Side-chain preferences of a nanobody against a Cellulophaga lipocalin-like protein

A binder facing a mixture of nonpolar, polar and charged side chains must bury hydrophobic surface while replacing the hydrogen bonds that polar groups give up on leaving water. The strands and loops of the target, a lipocalin-like domain-containing protein from Cellulophaga, pose this problem. All structures and binding outcomes described here are computed predictions, and none comes from an assay.

Target sequence: MFFVSCATNNHQFIGKWTIVSIESNSGNEFMNGSLTYVELTADNRYILVLSGDEYSGEYIIDSKNSSIDFIAAPMHIKGTYSLNDTKLHIKAKKYIAEREDEVFGTLYMQLEKYTNLK

Starting nanobody (VHH) sequence: EVQLLESGGGEVQPGGSLRLSCAASGFTLSSALMSWYRQAPGKQREWVSTISGKGALDYAESVKGRFTISRDNAKNTLYLQMSSLRAEDTAVYYCAKITEDAVYPYLNLGVYWGQGTLVTVKP

Predicted structure:
Amino acid sequence: MFFVSCATNNHQFIGKWTIVSIESNSGNEFMNGSLTYVELTADNRYILVLSGDEYSGEYIIDSKNSSIDFIAAPMHIKGTYSLNDTKLHIKAKKYIAEREDEVFGTLYMQLEKYTNLK
Amino acid sequence: EVQLLESGGGEVQPGGSLRLSCAASGFTLSSALMSWYRQAPGKQREWVSTISGKGALDYAESVKGRFTISRDNAKNTLYLQMSSLRAEDTAVYYCAKITEDAVYPYLNLGVYWGQGTLVTVKP
């Protein structure tokens, strides 16, 4: 049994995450194909691949509040996460960076660690 | 059917001004989250400015103090007043309606785009 330090950094987030599902504000599910994923890097950058297109930006994790913020100006996609070894679930609100009281939608994201190791 | 039609682009000298317009149809602009984006040749599209349905304004750092977003609800038209223009402001400018279903603000999924209008700032 391994002791896990309470001062864990962002290492458990680093890597490729398959996007299993995204549920938008109206309840529409965005189910990805096999090549839709987000990669989280050690320098706090994400690489989002959706339908063959690649986008990038900054992500911020606050482990004290179990929160993650994906910055895609003008939008912040910010919410709480739950994380185990292979599953990352995020309940987020979409808002403009300086107007947290003006939420224009929600996202529920279910991600699974990319397991292409054979 | 949502339609966005940009106009007002053209050539301008450095330090000059232009006003871009975006005529909207198929929805009420005054309650929508509306943005301007721009795309320079060989570069990715970048966000410029946003006006929210509640009227909150936001600007990219590179244009703060030089550009002003506004709307005329009676004409259902969005504006971008550009001043103190620089060569690096040369781009095609796009009007966008960002909906509640947008997963990411640069995709067509949940975002409606206009055709764009070219702004050229002479070197």

Numbering is sequential along each chain and follows no antibody scheme. Residues belong to the nanobody unless identified as the target's. Each trial is compared with the parent, the best design up to that point.

Trial 1. E100R, in CDR3, ranks far lower than the parent. Glu100 lies against target Asn25, hydrogen-bonds to it, and makes a backbone hydrogen bond to target Lys94. With arginine, the complex cannot be modelled confidently. A longer, positive side chain near that lysine is a plausible cause.

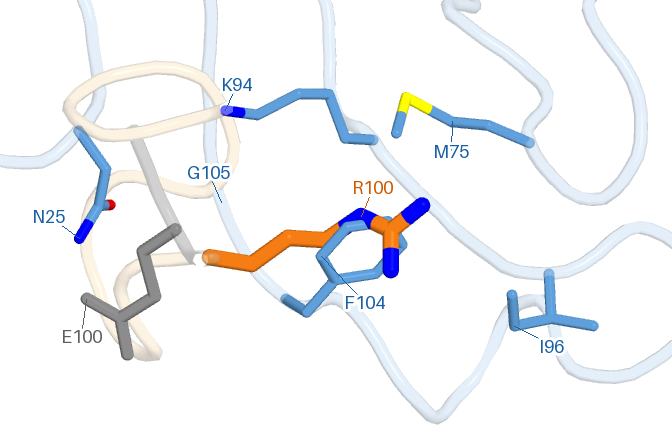
E100R overlaid on the parent's pose, with the old side chain gray, the new one orange, and target residues including Asn25 and Lys94 blue. In every panel, a dashed line is a polar contact in that particular model; only those that persist from model to model count as bonds in the text.

Trial 2. A56T, in CDR2, is predicted to boost binding and is carried forward. Alanine merely rests against target Arg99, whereas threonine hydrogen-bonds to target Arg99 and Glu102. A hydroxyl can both donate and accept, which probably suits this loop of mixed charge. Lys54 loses its backbone hydrogen bond to target Glu102, but an unfavorable approach between Asp58 and target Glu98 also disappears.

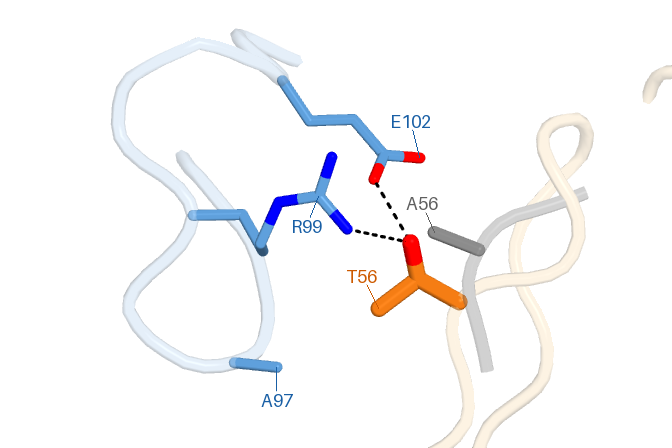
A56T beside target Ala97, Arg99 and Glu102.

Trial 3. L107G, in CDR3, ranks higher and joins the parent. Leucine lies against target Leu50 and Tyr55, while glycine only grazes the tyrosine. Tyr106 gains packing with target Ala73, although Pro105 loses contact with target Pro74 and Gln44 loses a hydrogen bond to the backbone of target Glu54. These contacts do not readily explain the gain; glycine may let the loop adopt a less strained shape.

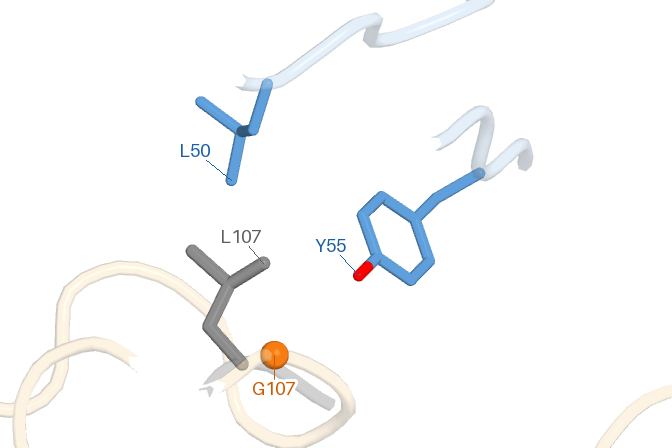
L107G with target Leu50 and Tyr55.

Trial 4. The CDR3 substitution Y104T is predicted to diminish binding greatly. Tyr104 sits among target Tyr46, Leu48, Tyr55 and Ala72 and hydrogen-bonds to the first of these. The variant has no reliable placement on the target. Threonine keeps a hydroxyl but presumably lacks the reach and broad ring needed to cover these strands.

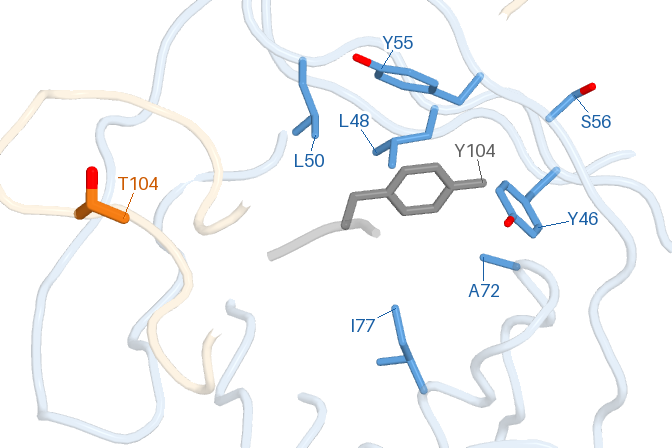
Y104T superimposed on the parent's pose, among target Tyr46, Leu48, Tyr55 and Ala72.

Trial 5. With E100N, the design ranks far lower. In this parent, Glu100 contacts target Asn25 and Phe104 and retains its backbone bond to target Lys94; asparagine leaves the binding mode uncertain. Since both a shorter neutral residue and a longer positive one fare badly, glutamate's length, charge or both appear to matter.

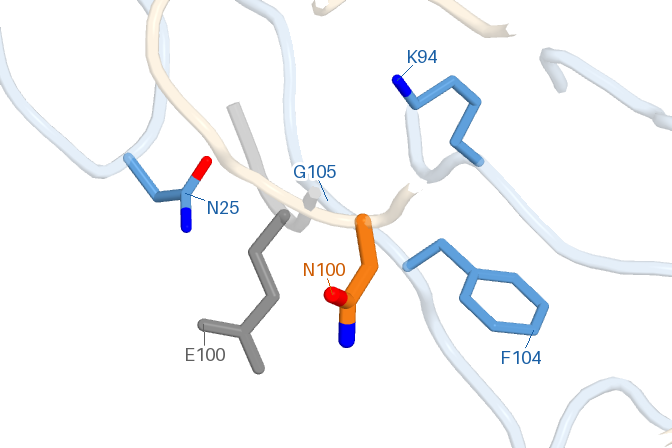
E100N near target Asn25, Lys94 and Phe104.

Trial 6. D101H, in CDR3, is predicted to diminish binding sharply. Asp101 nestles against target Ser24 and Ser26, hydrogen-bonding to both and to the backbone of target Asn25 and Ser26. No dependable complex emerges with histidine. A compact carboxylate is well suited to clustered hydroxyl and amide donors, an arrangement that an imidazole ring probably cannot satisfy.

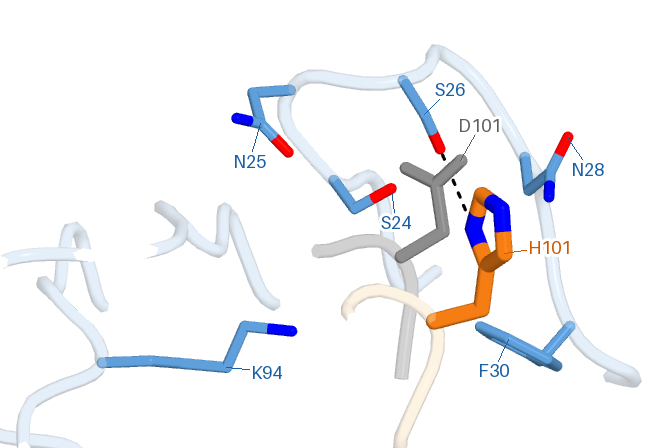
D101H alongside target Ser24, Asn25 and Ser26.

Trial 7. A102V, in CDR3, ranks far lower. Ala102 makes a backbone hydrogen bond to target Lys94, and the valine variant cannot be positioned with confidence. Where the main chain approaches the target this closely, there may be little room for a branched side chain.

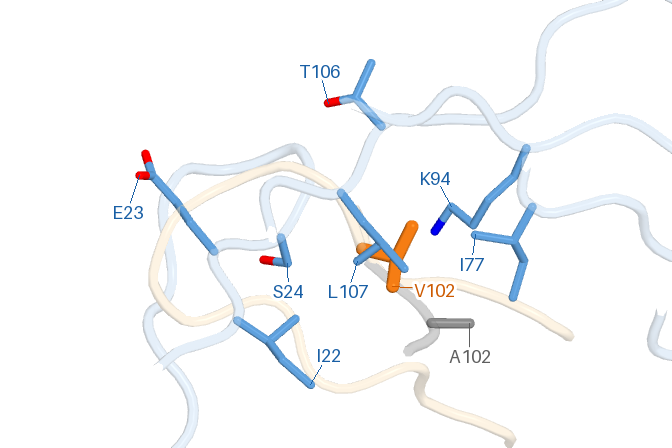
A102V laid onto the parent's pose, near target Ile22, Ile77 and Lys94.

Trial 8. P105L, in CDR3, is predicted to diminish binding greatly. Proline fits against target Ala72 and Met75, whereas leucine yields no convincing bound arrangement. Both are nonpolar, so proline's compact shape or its restraint of the backbone is probably what counts.

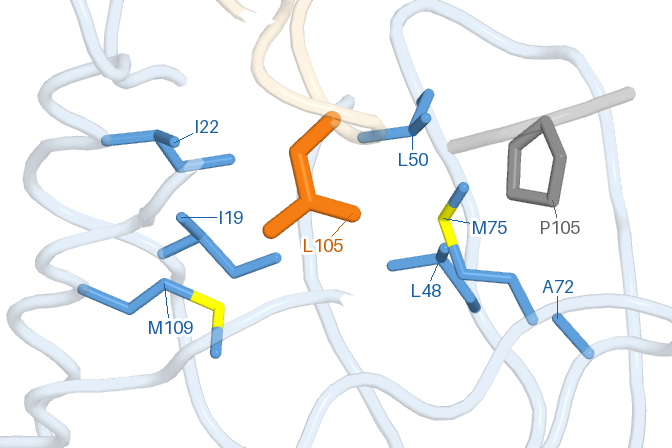
P105L overlaid on the parent's pose, with target Leu48, Ala72 and Met75.

Trial 9. T50I, in CDR2, ranks higher and is retained in the parent. Threonine contacts target Pro74; isoleucine keeps that contact and also reaches target Ile96, which Leu33 no longer touches. Exchanging a hydroxyl for additional hydrocarbon plausibly gives a better match to these nonpolar loop residues.

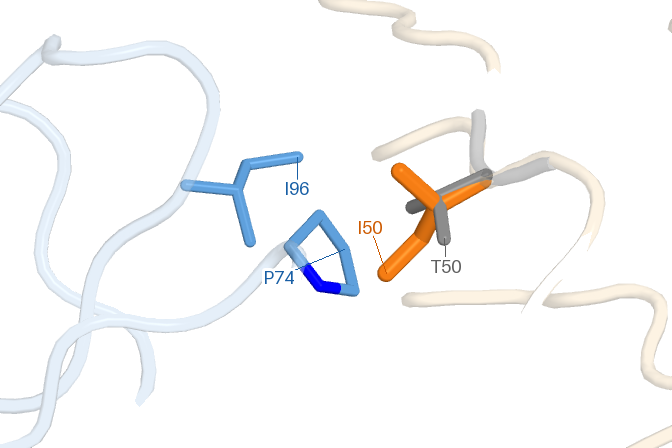
T50I with target Pro74 and Ile96.

Trial 10. A102W ranks far lower. Tryptophan preserves alanine's backbone bond to target Lys94 and adds packing against target Met75, Ile77 and Lys94. However, Tyr104 loses its hydrogen bond to target Tyr46, Glu100 parts from target Phe104, and Pro105 parts from target Met75. The large ring seems to win its own contacts by displacing its neighbors.

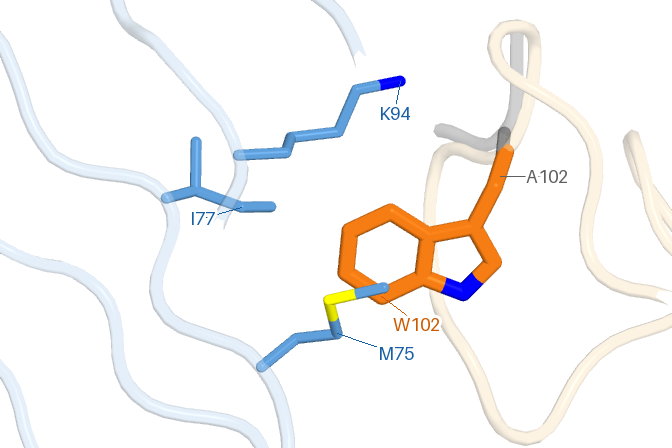
A102W beside target Met75, Ile77 and Lys94.

Trial 11. The CDR3 substitution L109R is predicted to diminish binding markedly. Leucine's packing against target Phe30 gives way to a salt bridge with target Glu29. Asp58 gains contact with target Ala97 and Tyr104 bonds to the backbone of target Ser56, but Asp101 loses its packing with target Ser24 and its bonds to the backbone of target Asn25 and Ser26. The ion pair apparently cannot repay the lost hydrophobic contact and the disturbed polar network.

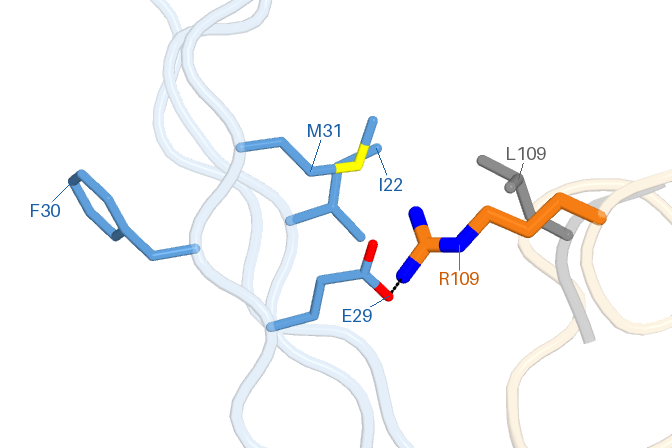
L109R near target Glu29 and Phe30.

Trial 12. With K54N, in CDR2, the design ranks lower. Lysine lies against target Glu102, and asparagine keeps that contact while adding a hydrogen bond. The contacts alone do not account for the decline, though removing a positive charge beside a carboxylate may cost more than the new bond returns.

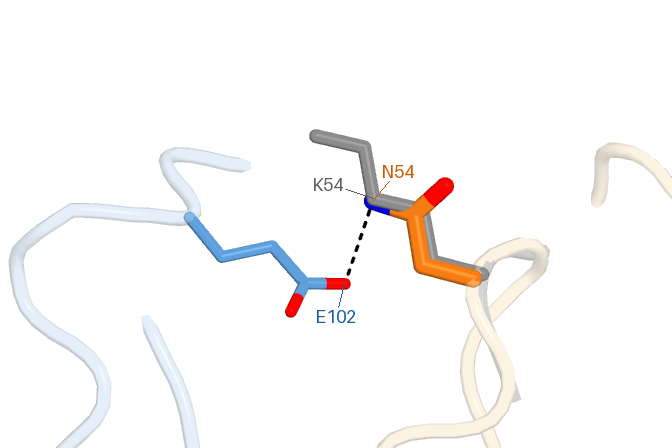
K54N with target Glu102.

Trial 13. V103A, in CDR3, ranks far lower. Valine touches target Ile22 and Phe30, whereas alanine holds no consistent contact. Glu100 loses its packing with target Asn25 and its backbone bond to target Lys94. Tyr104 picks up target Pro74 and Met75, and Tyr106 replaces it as the hydrogen-bond partner of target Tyr46. This rearrangement suggests that valine keeps the loop in register.

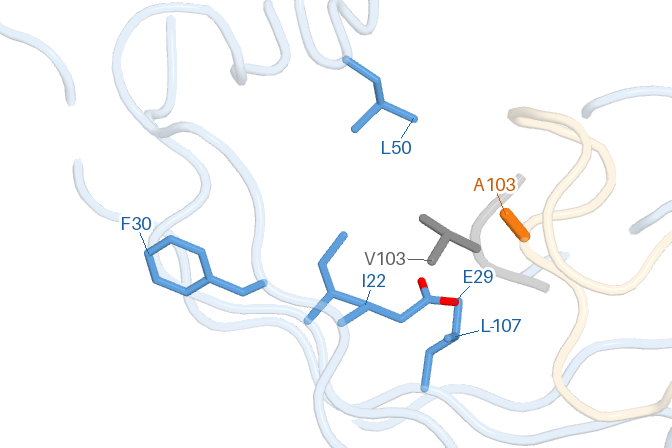
V103A among target Ile22, Phe30 and Leu50.

Trial 14. T56D is predicted to diminish binding. Threonine contacts target Ile96 and Arg99 and hydrogen-bonds to target Glu102. Aspartate forms a salt bridge with the arginine, but gives up the isoleucine contact and brings negative charge near the glutamate in place of the hydrogen bond. A neutral hydroxyl seems to serve these oppositely charged neighbors better than either alanine's methyl group or a carboxylate.

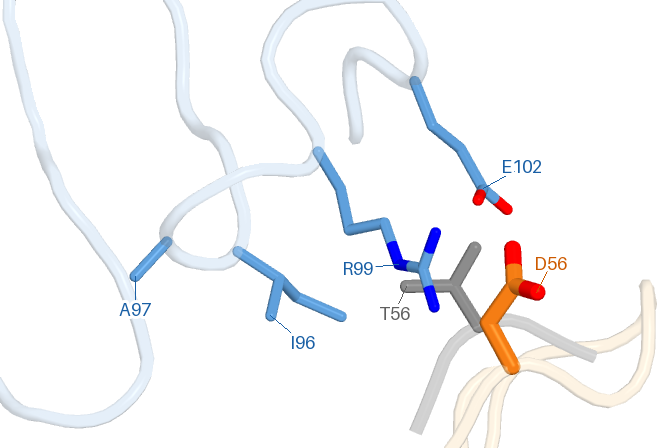
T56D beside target Ile96, Arg99 and Glu102.

Trial 15. T99E, in CDR3, ranks lower. Threonine only brushes target Lys94 and Phe104, and glutamate only brushes the lysine. Although Asp58 gains contact with target Ala97, Glu100 loses packing with target Asn25, and Asp101 loses packing with target Ser24 and a bond to the backbone of target Asn25. The penalty is therefore probably indirect, perhaps from crowding negative charge into an already acidic stretch.

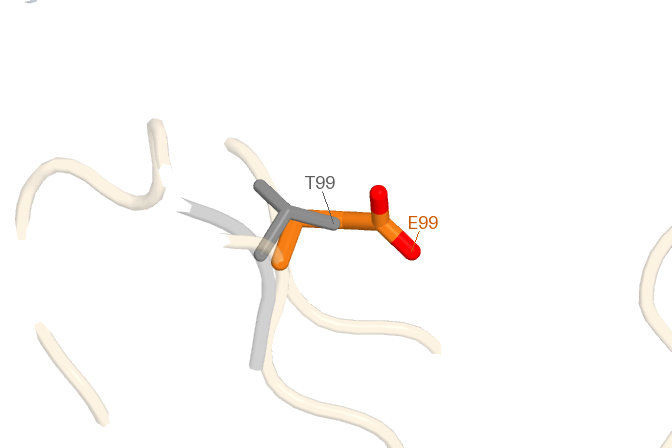
T99E, with no target residue near enough to be drawn.

Trial 16. A102R is predicted to diminish binding severely. Arginine keeps the backbone bond to target Lys94, and Asp58 gains contact with target Ala97. Glu100, however, loses its hold on target Asn25, and Asp101 its hydrogen bond to target Ser24. Branched, aromatic and charged replacements all fare badly here, which points to size as the shared difficulty.

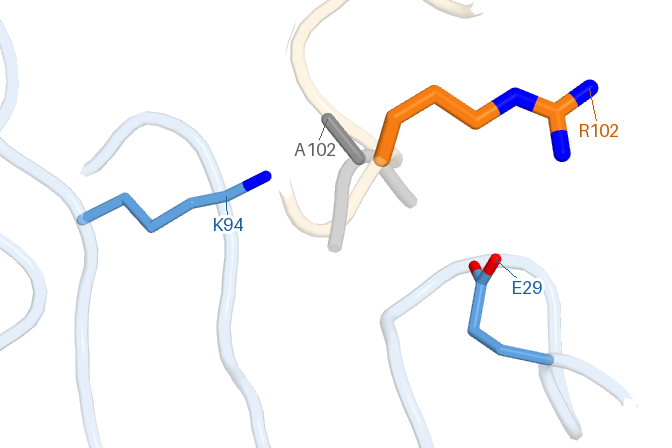
A102R near target Glu29 and Lys94.

Trial 17. P105L, now made in the parent carrying Ile50, ranks far lower. This time a complex is modelled, in which leucine keeps proline's contact with target Met75 but exchanges target Ala72 for target Pro74. Tyr104 bonds to the backbone of target Ser56 instead of to target Tyr46, and Glu100 loses its hydrogen bond to target Asn25. Leu33 regains target Ile96, while Ser52 leaves target Phe104. Such scattered changes support the inference that proline sets the loop's shape.

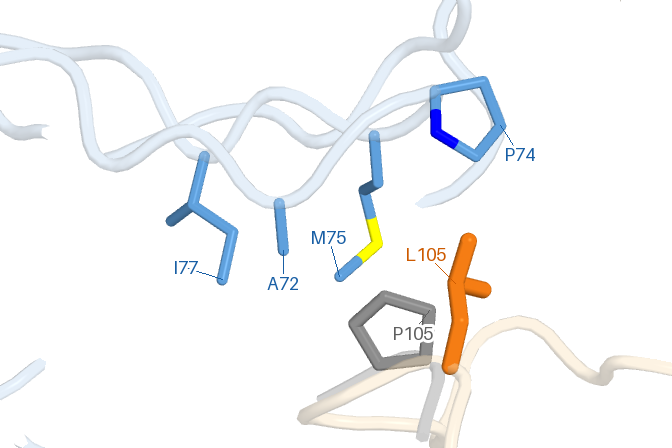
P105L with target Ala72, Pro74 and Met75.

The best design overall combines A56T, L107G and T50I. It ranks far higher than the start, and its interface is predicted with confidence.

Final sequence: EVQLLESGGGEVQPGGSLRLSCAASGFTLSSALMSWYRQAPGKQREWVSIISGKGTLDYAESVKGRFTISRDNAKNTLYLQMSSLRAEDTAVYYCAKITEDAVYPYGNLGVYWGQGTLVTVKP

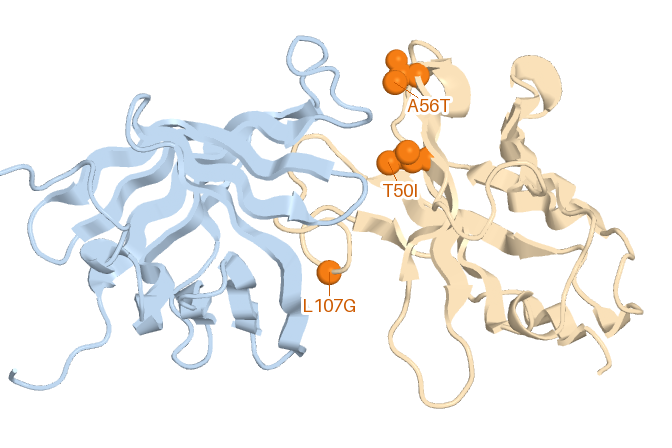
The whole final complex, with the target pale blue, the nanobody pale orange, and the side chains changed by T50I, A56T and L107G as orange spheres.

Against this target, the predictions favor an interface carried by CDR3 positions 100 to 105. Its polar part uses Glu100 and Asp101 to engage target Ser24 to Ser26, with a small Ala102 beside target Lys94. Its hydrophobic part places Val103 on target Ile22 and Phe30, the ring of Tyr104 across the strands with a hydrogen bond to target Tyr46, and Pro105 against target Ala72 and Met75. Nonpolar Leu109 also covers target Phe30, and glycine is preferred to leucine at 107. In CDR2, the favored residues are a hydrophobic isoleucine at 50, a positive lysine at 54 and a hydroxyl-bearing threonine at 56. Leu33, Trp47, Ser52 and Tyr106 also make contacts, but no alternatives are examined.

The predictions disfavor enlarging position 102, shrinking 103 or 104, replacing the acidic pair or the proline, and introducing an acid at 56 or 99 or arginine at 109. A new salt bridge or extra packing is not expected to help when it comes at the cost of the hydrogen bonds that seat CDR3.